# Fitting a helical minibinder to the prolipoprotein LppL

The site on the Corynebacterium prolipoprotein LppL posed a problem of mixed chemistry. Across its strands and loops, leucines lay among arginines, threonines, a histidine and exposed backbone groups. A binder had to cover the nonpolar patches without leaving the polar groups between them buried and unpaired.

The target sequence, possibly one domain of the protein, was: MGNARPAVSDPAGDAPDGETLEAPDGLGEISAAVTDGEVVGLRGSDAVAFGTVAQLRAGEAEVVETDPACGTLTQGAGRFVLACGSEVLLFDPADPARPEHRDVEGDATRAALVASGELFTANADDPEIVMTRPDGSTEHIDVEDPATELVSVPGRDGGHDAVVRTFNPDTTIQDVDWTNDPPRQGGRLRVGLGVGTVAPGEDDILLAADATGSQLAVYTTDDVIRLHQTIPVEGEPWAVAWDPHAKRAWVSSPGDRGLRAFDLSSGSPEQTTQLRAVPDAQSVVVLDDGTLVAVSATGAGVQVVPDAAGA

The starting 66-residue minibinder was: SEFEKYAKLLKKLTPAQLEQFMNQMAFYFREMPELPPEQRPEYLEEMLEYIRSFFEWVKKRNGLDF

Modelled complex:
Amino acid sequence: MGNARPAVSDPAGDAPDGETLEAPDGLGEISAAVTDGEVVGLRGSDAVAFGTVAQLRAGEAEVVETDPACGTLTQGAGRFVLACGSEVLLFDPADPARPEHRDVEGDATRAALVASGELFTANADDPEIVMTRPDGSTEHIDVEDPATELVSVPGRDGGHDAVVRTFNPDTTIQDVDWTNDPPRQGGRLRVGLGVGTVAPGEDDILLAADATGSQLAVYTTDDVIRLHQTIPVEGEPWAVAWDPHAKRAWVSSPGDRGLRAFDLSSGSPEQTTQLRAVPDAQSVVVLDDGTLVAVSATGAGVQVVPDAAGA
Amino acid sequence: SEFEKYAKLLKKLTPAQLEQFMNQMAFYFREMPELPPEQRPEYLEEMLEYIRSFFEWVKKRNGLDF
């Protein structure tokens, strides 16, 4: 219960859909992918890389070596965000070679940025989230568990972004009531039987793979985080992504190398598309133009599928 | 009673909404016995919160007053 691990893919059989690119040199094993809608950010072992699909194809992605203190890569408020101990690096997608350095308290390994400029950090071993405001003031927010992932979720027009942590050992998800005075922890829920990855969507949507429970879980974050829709997913699901072009939830299932899109609009998810993934596709994003990018954790490359939900 | 209130609300669901609700209830009841006994009370509380959240979401989408 909890502590889910991705299934191992069988590399045999039919080729992946679309085009498979070589991963940028110098990344090693790739553990995450994020996007601002056009630029793909990749988290490797000791580096991050940034590029459009054209740049990735041309071998022209910007590769930035990371300090051993650096943790996970996220995206929020139009920036790529990387916690690096006593600072957070904020990468502008247009100029990723020169990130902004922002001092933070503690020893941060997780970070999320919201559109209004507040920066949230955590250490993966501590059940605390630190909010740093644009004016430099800080708030320390006790939470139920440490953060395996810490992400921001774009709010709808007129609303604020949500901040959400997961904790894989007990398969939980929790939002932060950060607009409260004082800021405080929010609602805590389970993600089925064993959470894989999560991905923010748009308009208060958050996707999670329940890897152990074999389902997609869809949460809303517009007030208190709530579970709204689920559907069984074959193939041992692990990674999720929101498709802003087709308005679909995508799930990658390494166990059968399936990439599946789901229409959420009826109130019960319906699968509308299925593609064949690269082996061990443990990270997926979908760009604003509907191009799906799936990334092998085990060296089988970066898969690109234009207009993926229409395929 | 609470049971009668939910029974009336179930009749107001679209076929897709009913399917989603029934599938998630079946998931909870199928998986509860597989949890360690000490985790079951929290899982039951989450099921009850899902029920409240589900009907709140339906109210917003359908314009219904619960």

The binder met the target mainly through its second and third helices. Each mutant was compared with the parent, meaning the best design up to that point. Nothing was measured: every structure and outcome here came from a structure prediction model.

## 1. R61Q

R61Q left computed binding essentially unchanged. Arg61, on the binder's third helix, had hydrogen bonded to the backbone of target Ser265, whereas the shorter glutamine made no lasting contact. That bond to a loop was apparently dispensable. The parent was retained.

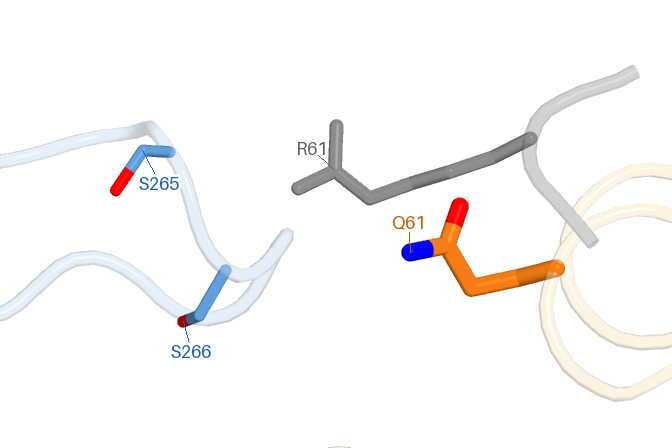
R61Q is shown beside target Ser265 and Ser266, with the old side chain gray, the new one orange and target residues blue. Throughout, dashed lines are the polar contacts of just the one model drawn; some don't hold up in repeat predictions, and the text doesn't count them.

## 2. S53Y

S53Y was predicted to improve binding. Ser53, on the third helix, had only hydrogen bonded to target Arg226. Tyrosine instead lay against target Arg226, Leu227 and His228 and hydrogen bonded to Thr220, while binder Leu35 lost contact with target Met1. The ring probably covered strand surface that serine could not reach, with its hydroxyl still finding a partner. This mutant became the parent.

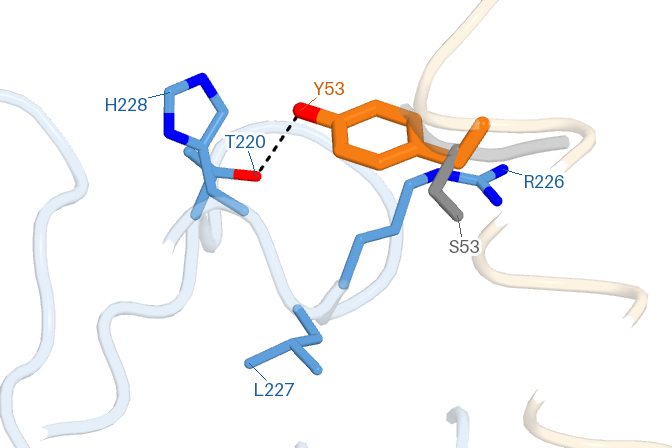
S53Y is shown with target Thr220, Arg226, Leu227 and His228.

## 3. E46R

With E46R, computed binding went down sharply, and the model could not place the binder reliably. Glu46, on the third helix, had rested against target Leu189 and Arg190 and hydrogen bonded to the latter's backbone. Arginine cannot accept such a bond, and it likely brought positive charge too near the target's own arginines. It was discarded.

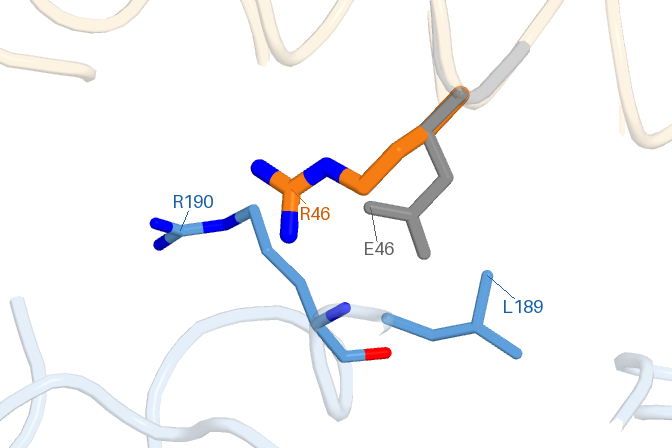
E46R is laid onto the parent's pose beside target Leu189 and Arg190.

## 4. N23Y

The substitution N23Y was computed to be favorable. Asn23, on the second helix, had no persistent partner, but tyrosine hydrogen bonded to target Gln215 and packed against Thr230, Ile231 and Pro232. Nearby, binder Gln24 shifted its packing from target Thr230 to Leu227, and binder Phe27 left target Gly213. The gain plausibly came from extending the interface over unused, partly nonpolar surface. Tyr23 was carried forward.

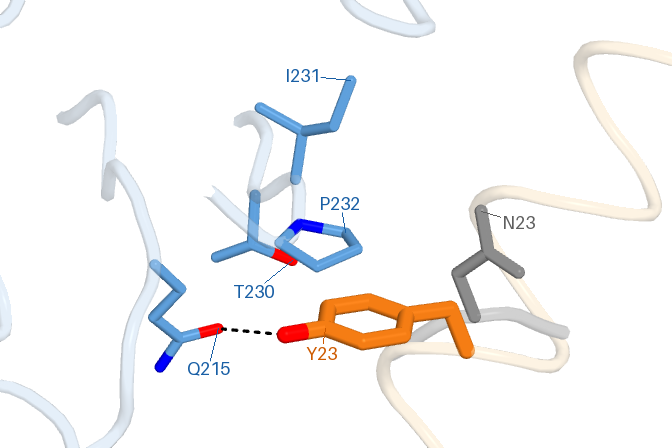
N23Y is shown with target Gln215, Thr230, Ile231 and Pro232.

## 5. Y28R

Y28R was predicted to impair binding severely. Both side chains at this second-helix position only grazed target Leu227, so direct contacts explained little. Elsewhere, binder Gln20 and Gln24 lost their packing against target Ser268 and Leu227, respectively, while binder Phe27 regained target Gly213. The tyrosine may have supported the binder's own helical arrangement, and it was kept.

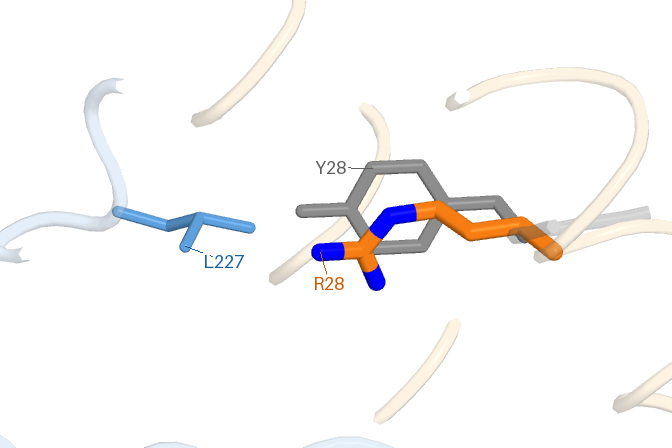
Y28R is shown beside target Leu227.

## 6. Q39F

Q39F was computed to be strongly unfavorable and gave no dependable binding mode. Gln39, on the third helix, had made only glancing contact with target Arg190, too little to account for the loss. A bulky nonpolar ring may have suited this charged margin poorly. The parent stood.

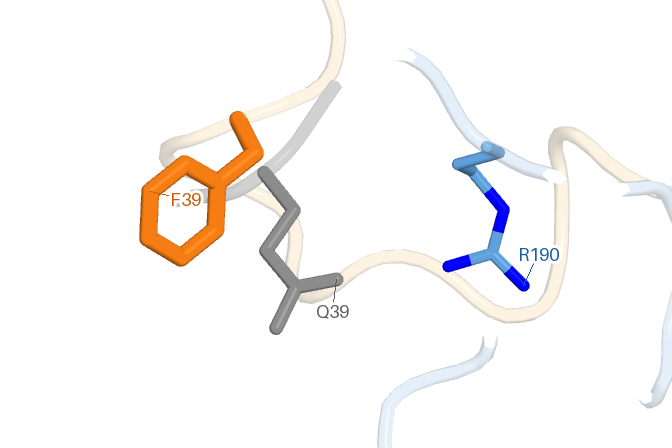
Q39F is laid onto the parent's pose near target Arg190.

## 7. Q20Y and R61W

Computed binding went down steeply when Q20Y and R61W were combined, leaving the placement uncertain. Gln20, on the second helix, had hydrogen bonded to the side chain and backbone of target Thr230 and packed against Gln229 and Ser268. Binder Arg61 had only brushed target Ser265 and Ser266. Losing an amide that both donates and accepts hydrogen bonds was a plausible cause, but so was the bulk of tryptophan. Neither substitution was kept.

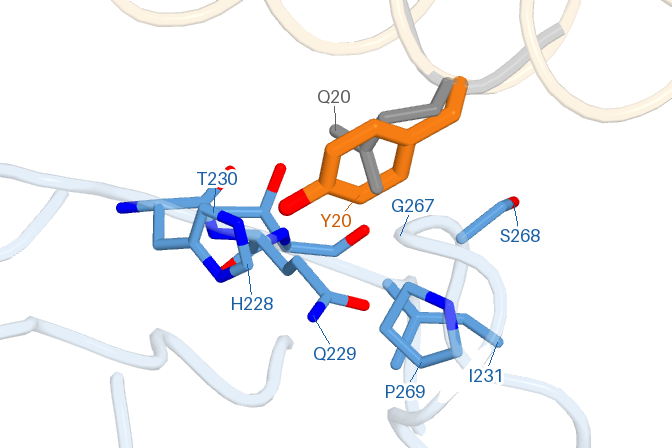
Q20Y is laid onto the parent's pose near target Gln229, Thr230 and Ser268.

## 8. E34K and W57L

Together, E34K and W57L were predicted to impair binding greatly, and no convincing complex emerged. Glu34, on the second helix, had no stable contact. Trp57, on the third, had hydrogen bonded to target His228 and packed against it and Gly267. Leucine lacks both the broad ring and its NH donor, although the charge reversal at position 34 could also have mattered. Both were dropped.

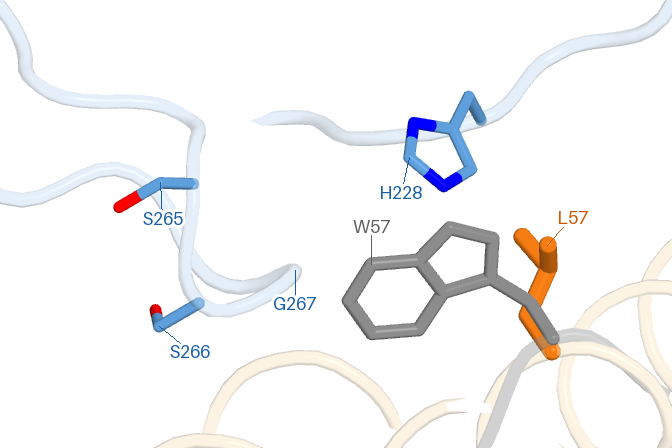
W57L is laid onto the parent's pose near target His228 and Gly267.

## 9. E46Y

E46Y was computed to be highly unfavorable. Tyrosine packed against target Leu189 and Arg190 and hydrogen bonded to Arg188, but the glutamate's bond to the Arg190 backbone disappeared. Packing also rearranged around binder Gln20, Gln24 and Phe27. Taken with E46R, this suggested that the position needed a carboxylate, able to pair with backbone amid positive charge. Glu46 stayed.

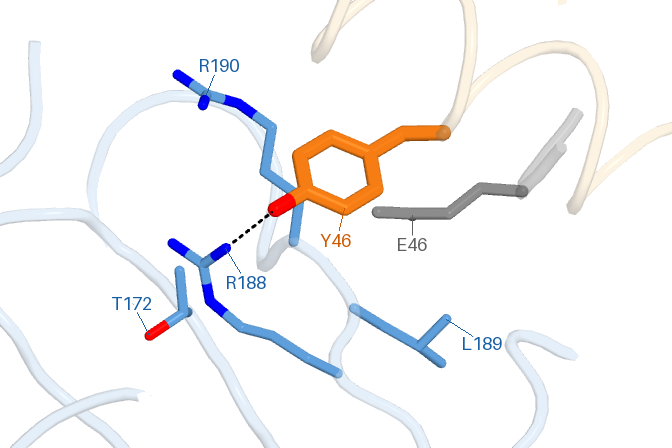
E46Y is shown with target Arg188, Leu189 and Arg190.

## 10. E31Q and V58Y

For the mutant carrying E31Q and V58Y, computed binding went up. Gln31, on the second helix, lay against target Leu193 just as glutamate had, and neither valine nor tyrosine at third-helix position 58 engaged the target consistently. The contacts therefore did not explain the gain. Removing a charge beside a leucine, or altering the binder's internal packing, might have helped, but neither substitution was tested alone. Both entered the parent.

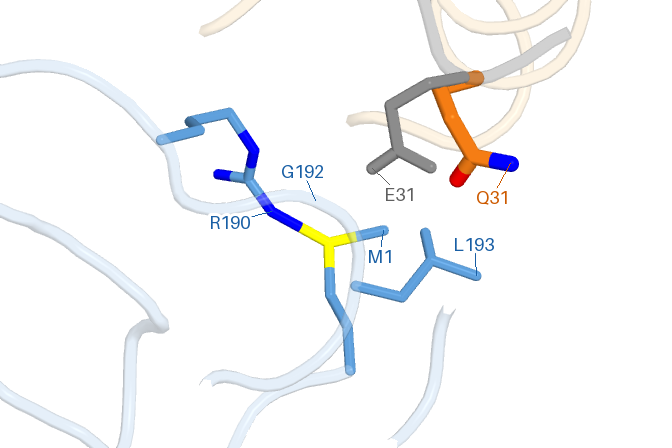
E31Q is shown with target Met1, Arg190, Gly192 and Leu193.

## 11. A16G and W57Y

The pair A16G and W57Y was predicted to impair binding markedly, and the binder shifted on the target. Position 16, on the second helix, skimmed target Ser268 before and after. Binder Tyr57 still touched target His228 but lost tryptophan's hydrogen bond to it and the packing against Ser266 and Gly267; binder Arg61 also left Ser266. Tyrosine may have been too small to span strand and loop, though glycine could equally have loosened its helix. The pair was rejected.

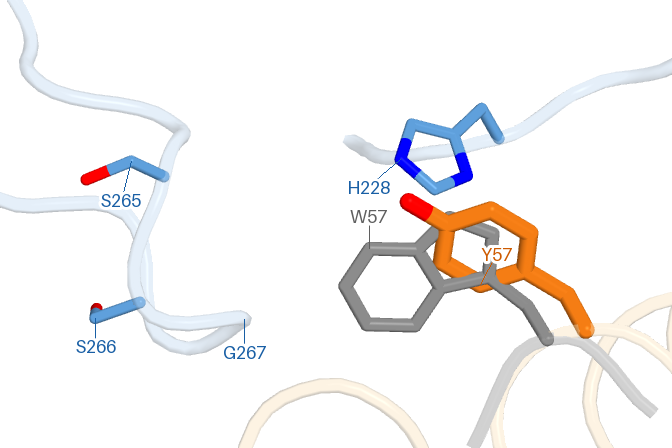
W57Y is shown with target His228, Ser265, Ser266 and Gly267.

## 12. Y50H

Y50H was computed to be unfavorable. On the third helix, histidine kept tyrosine's contact with target Leu227 and added a hydrogen bond to the His228 backbone. Binder Gln17 and Gln20 gained loop contacts, and Gln24 switched its bond from the side chain of target Thr230 to the backbone. These additions evidently did not compensate, perhaps because a smaller, more polar ring covered the leucine less well. Tyr50 remained.

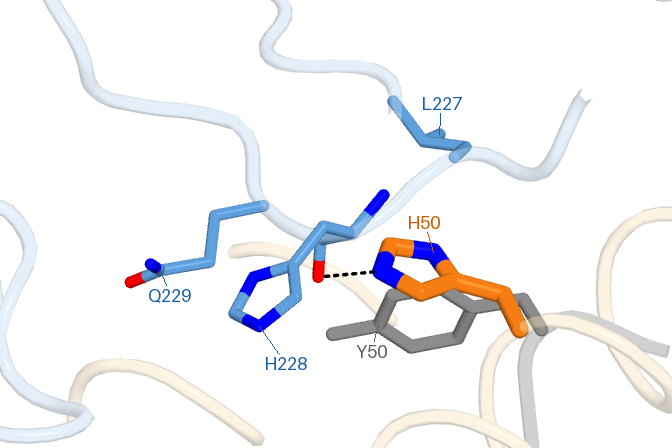
Y50H is shown with target Leu227, His228 and Gln229.

## 13. K8G

K8G was computed to be roughly neutral. Position 8 lay on the first helix, away from the interface, and neither residue engaged the target. Even glycine, a poor helix former, seemed tolerable there, but it was not adopted.

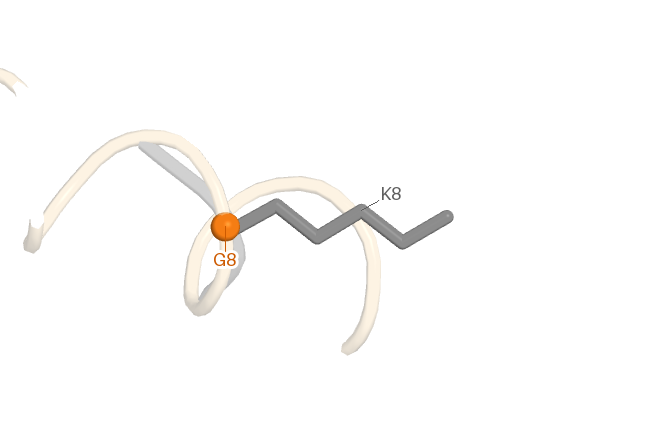
K8G is shown with no target residue close enough to be drawn.

## 14. E49H

Computed binding hardly moved with E49H. Glu49, on the third helix, had formed a salt bridge with target Arg226, and histidine put no regular contact in its place. Exposed ion pairs often contribute little because water solvates both partners well, which may have applied here. The parent was unchanged.

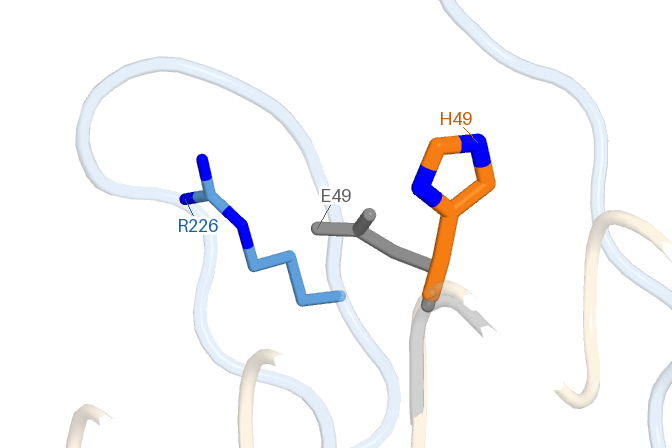
E49H is shown beside target Arg226.

## 15. Y50I

Y50I was predicted to impair binding drastically, with no trustworthy placement on the target. Binder Tyr50 had packed against target Leu227, and nonpolar character alone apparently could not replace it. Since histidine had also fallen short, the size and flat shape of tyrosine probably mattered. The mutant was set aside.

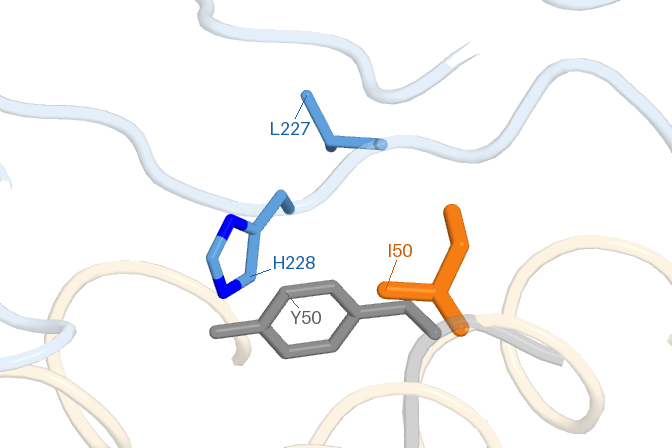
Y50I is laid onto the parent's pose beside target Leu227 and His228.

## 16. A16T

After A16T, computed binding went far down and the binder's position became uncertain. Binder Ala16 had scarcely reached target Ser268, so lost contact was an unlikely explanation. Threonine's branched side chain may have crowded that loop or, as glycine can, destabilized the helix. Alanine was retained.

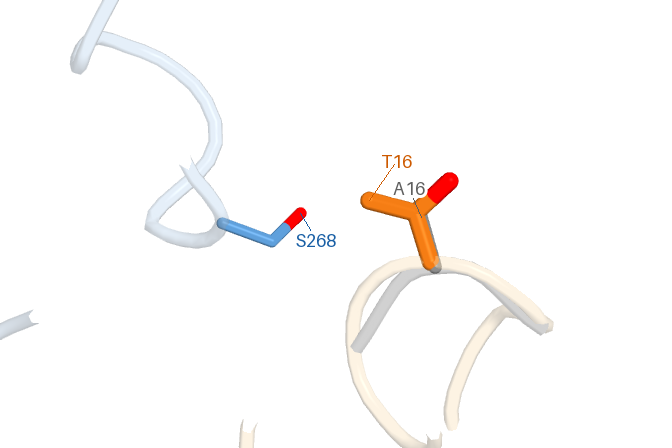
A16T is laid onto the parent's pose near target Ser268.

## 17. F27S

F27S was computed to be very unfavorable, and the binder moved. Phe27, on the second helix, had covered target Gly192, Leu193 and Gln215, whereas serine only hydrogen bonded to Gln215. Binder Tyr23 lost its bond to Gln215 and its packing against Thr230, and binder Tyr53 left target Leu227. New bonds from binder Gln24 and Gln31 to target Thr230 and Asp210 did not make up for this, suggesting that the ring had helped seat both helices. Phe27 was kept.

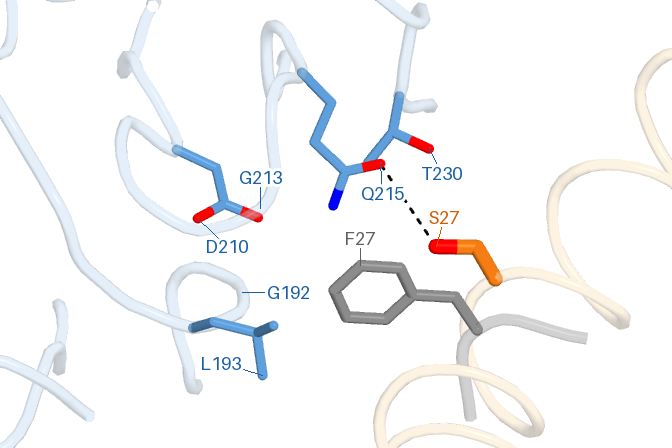
F27S is shown with target Gly192, Leu193, Asp210 and Gln215.

## What the predictions favored

The best design was mutant 10, carrying N23Y, E31Q, S53Y and V58Y. Its predicted binding was far better than that of the starting design, and its interface was modelled with confidence.

Its sequence was: SEFEKYAKLLKKLTPAQLEQFMYQMAFYFRQMPELPPEQRPEYLEEMLEYIRYFFEWYKKRNGLDF

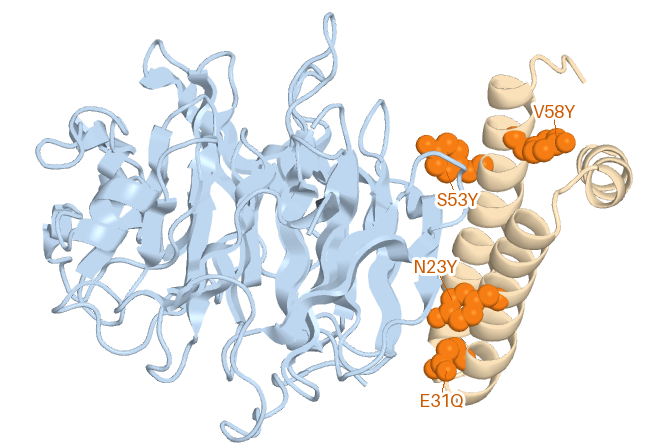
The final complex is shown with the target pale blue, the binder pale orange and the side chains that differ from the start as orange spheres.

The predictions favored large aromatic side chains across the site: binder Phe27 over target Leu193, Tyr50 over Leu227, and tyrosines at 23 and 53, which combined packing with hydrogen bonds to target Gln215 and Thr220. They also favored binder Glu46 against the backbone of target Arg190. Binder Gln20 at target Thr230 and Trp57 at target His228 appeared worth preserving, although each was changed only alongside another substitution. Gln31 and Tyr58 were supported only as a pair, while binder positions 8, 49 and 61 each tolerated a substitution.

The changes to avoid, by these predictions, were smaller side chains at binder positions 27 and 50, loss of the carboxylate at 46, and threonine, arginine and phenylalanine at the marginal positions 16, 28 and 39, respectively. New hydrogen bonds did not offset the loss of a well-placed ring.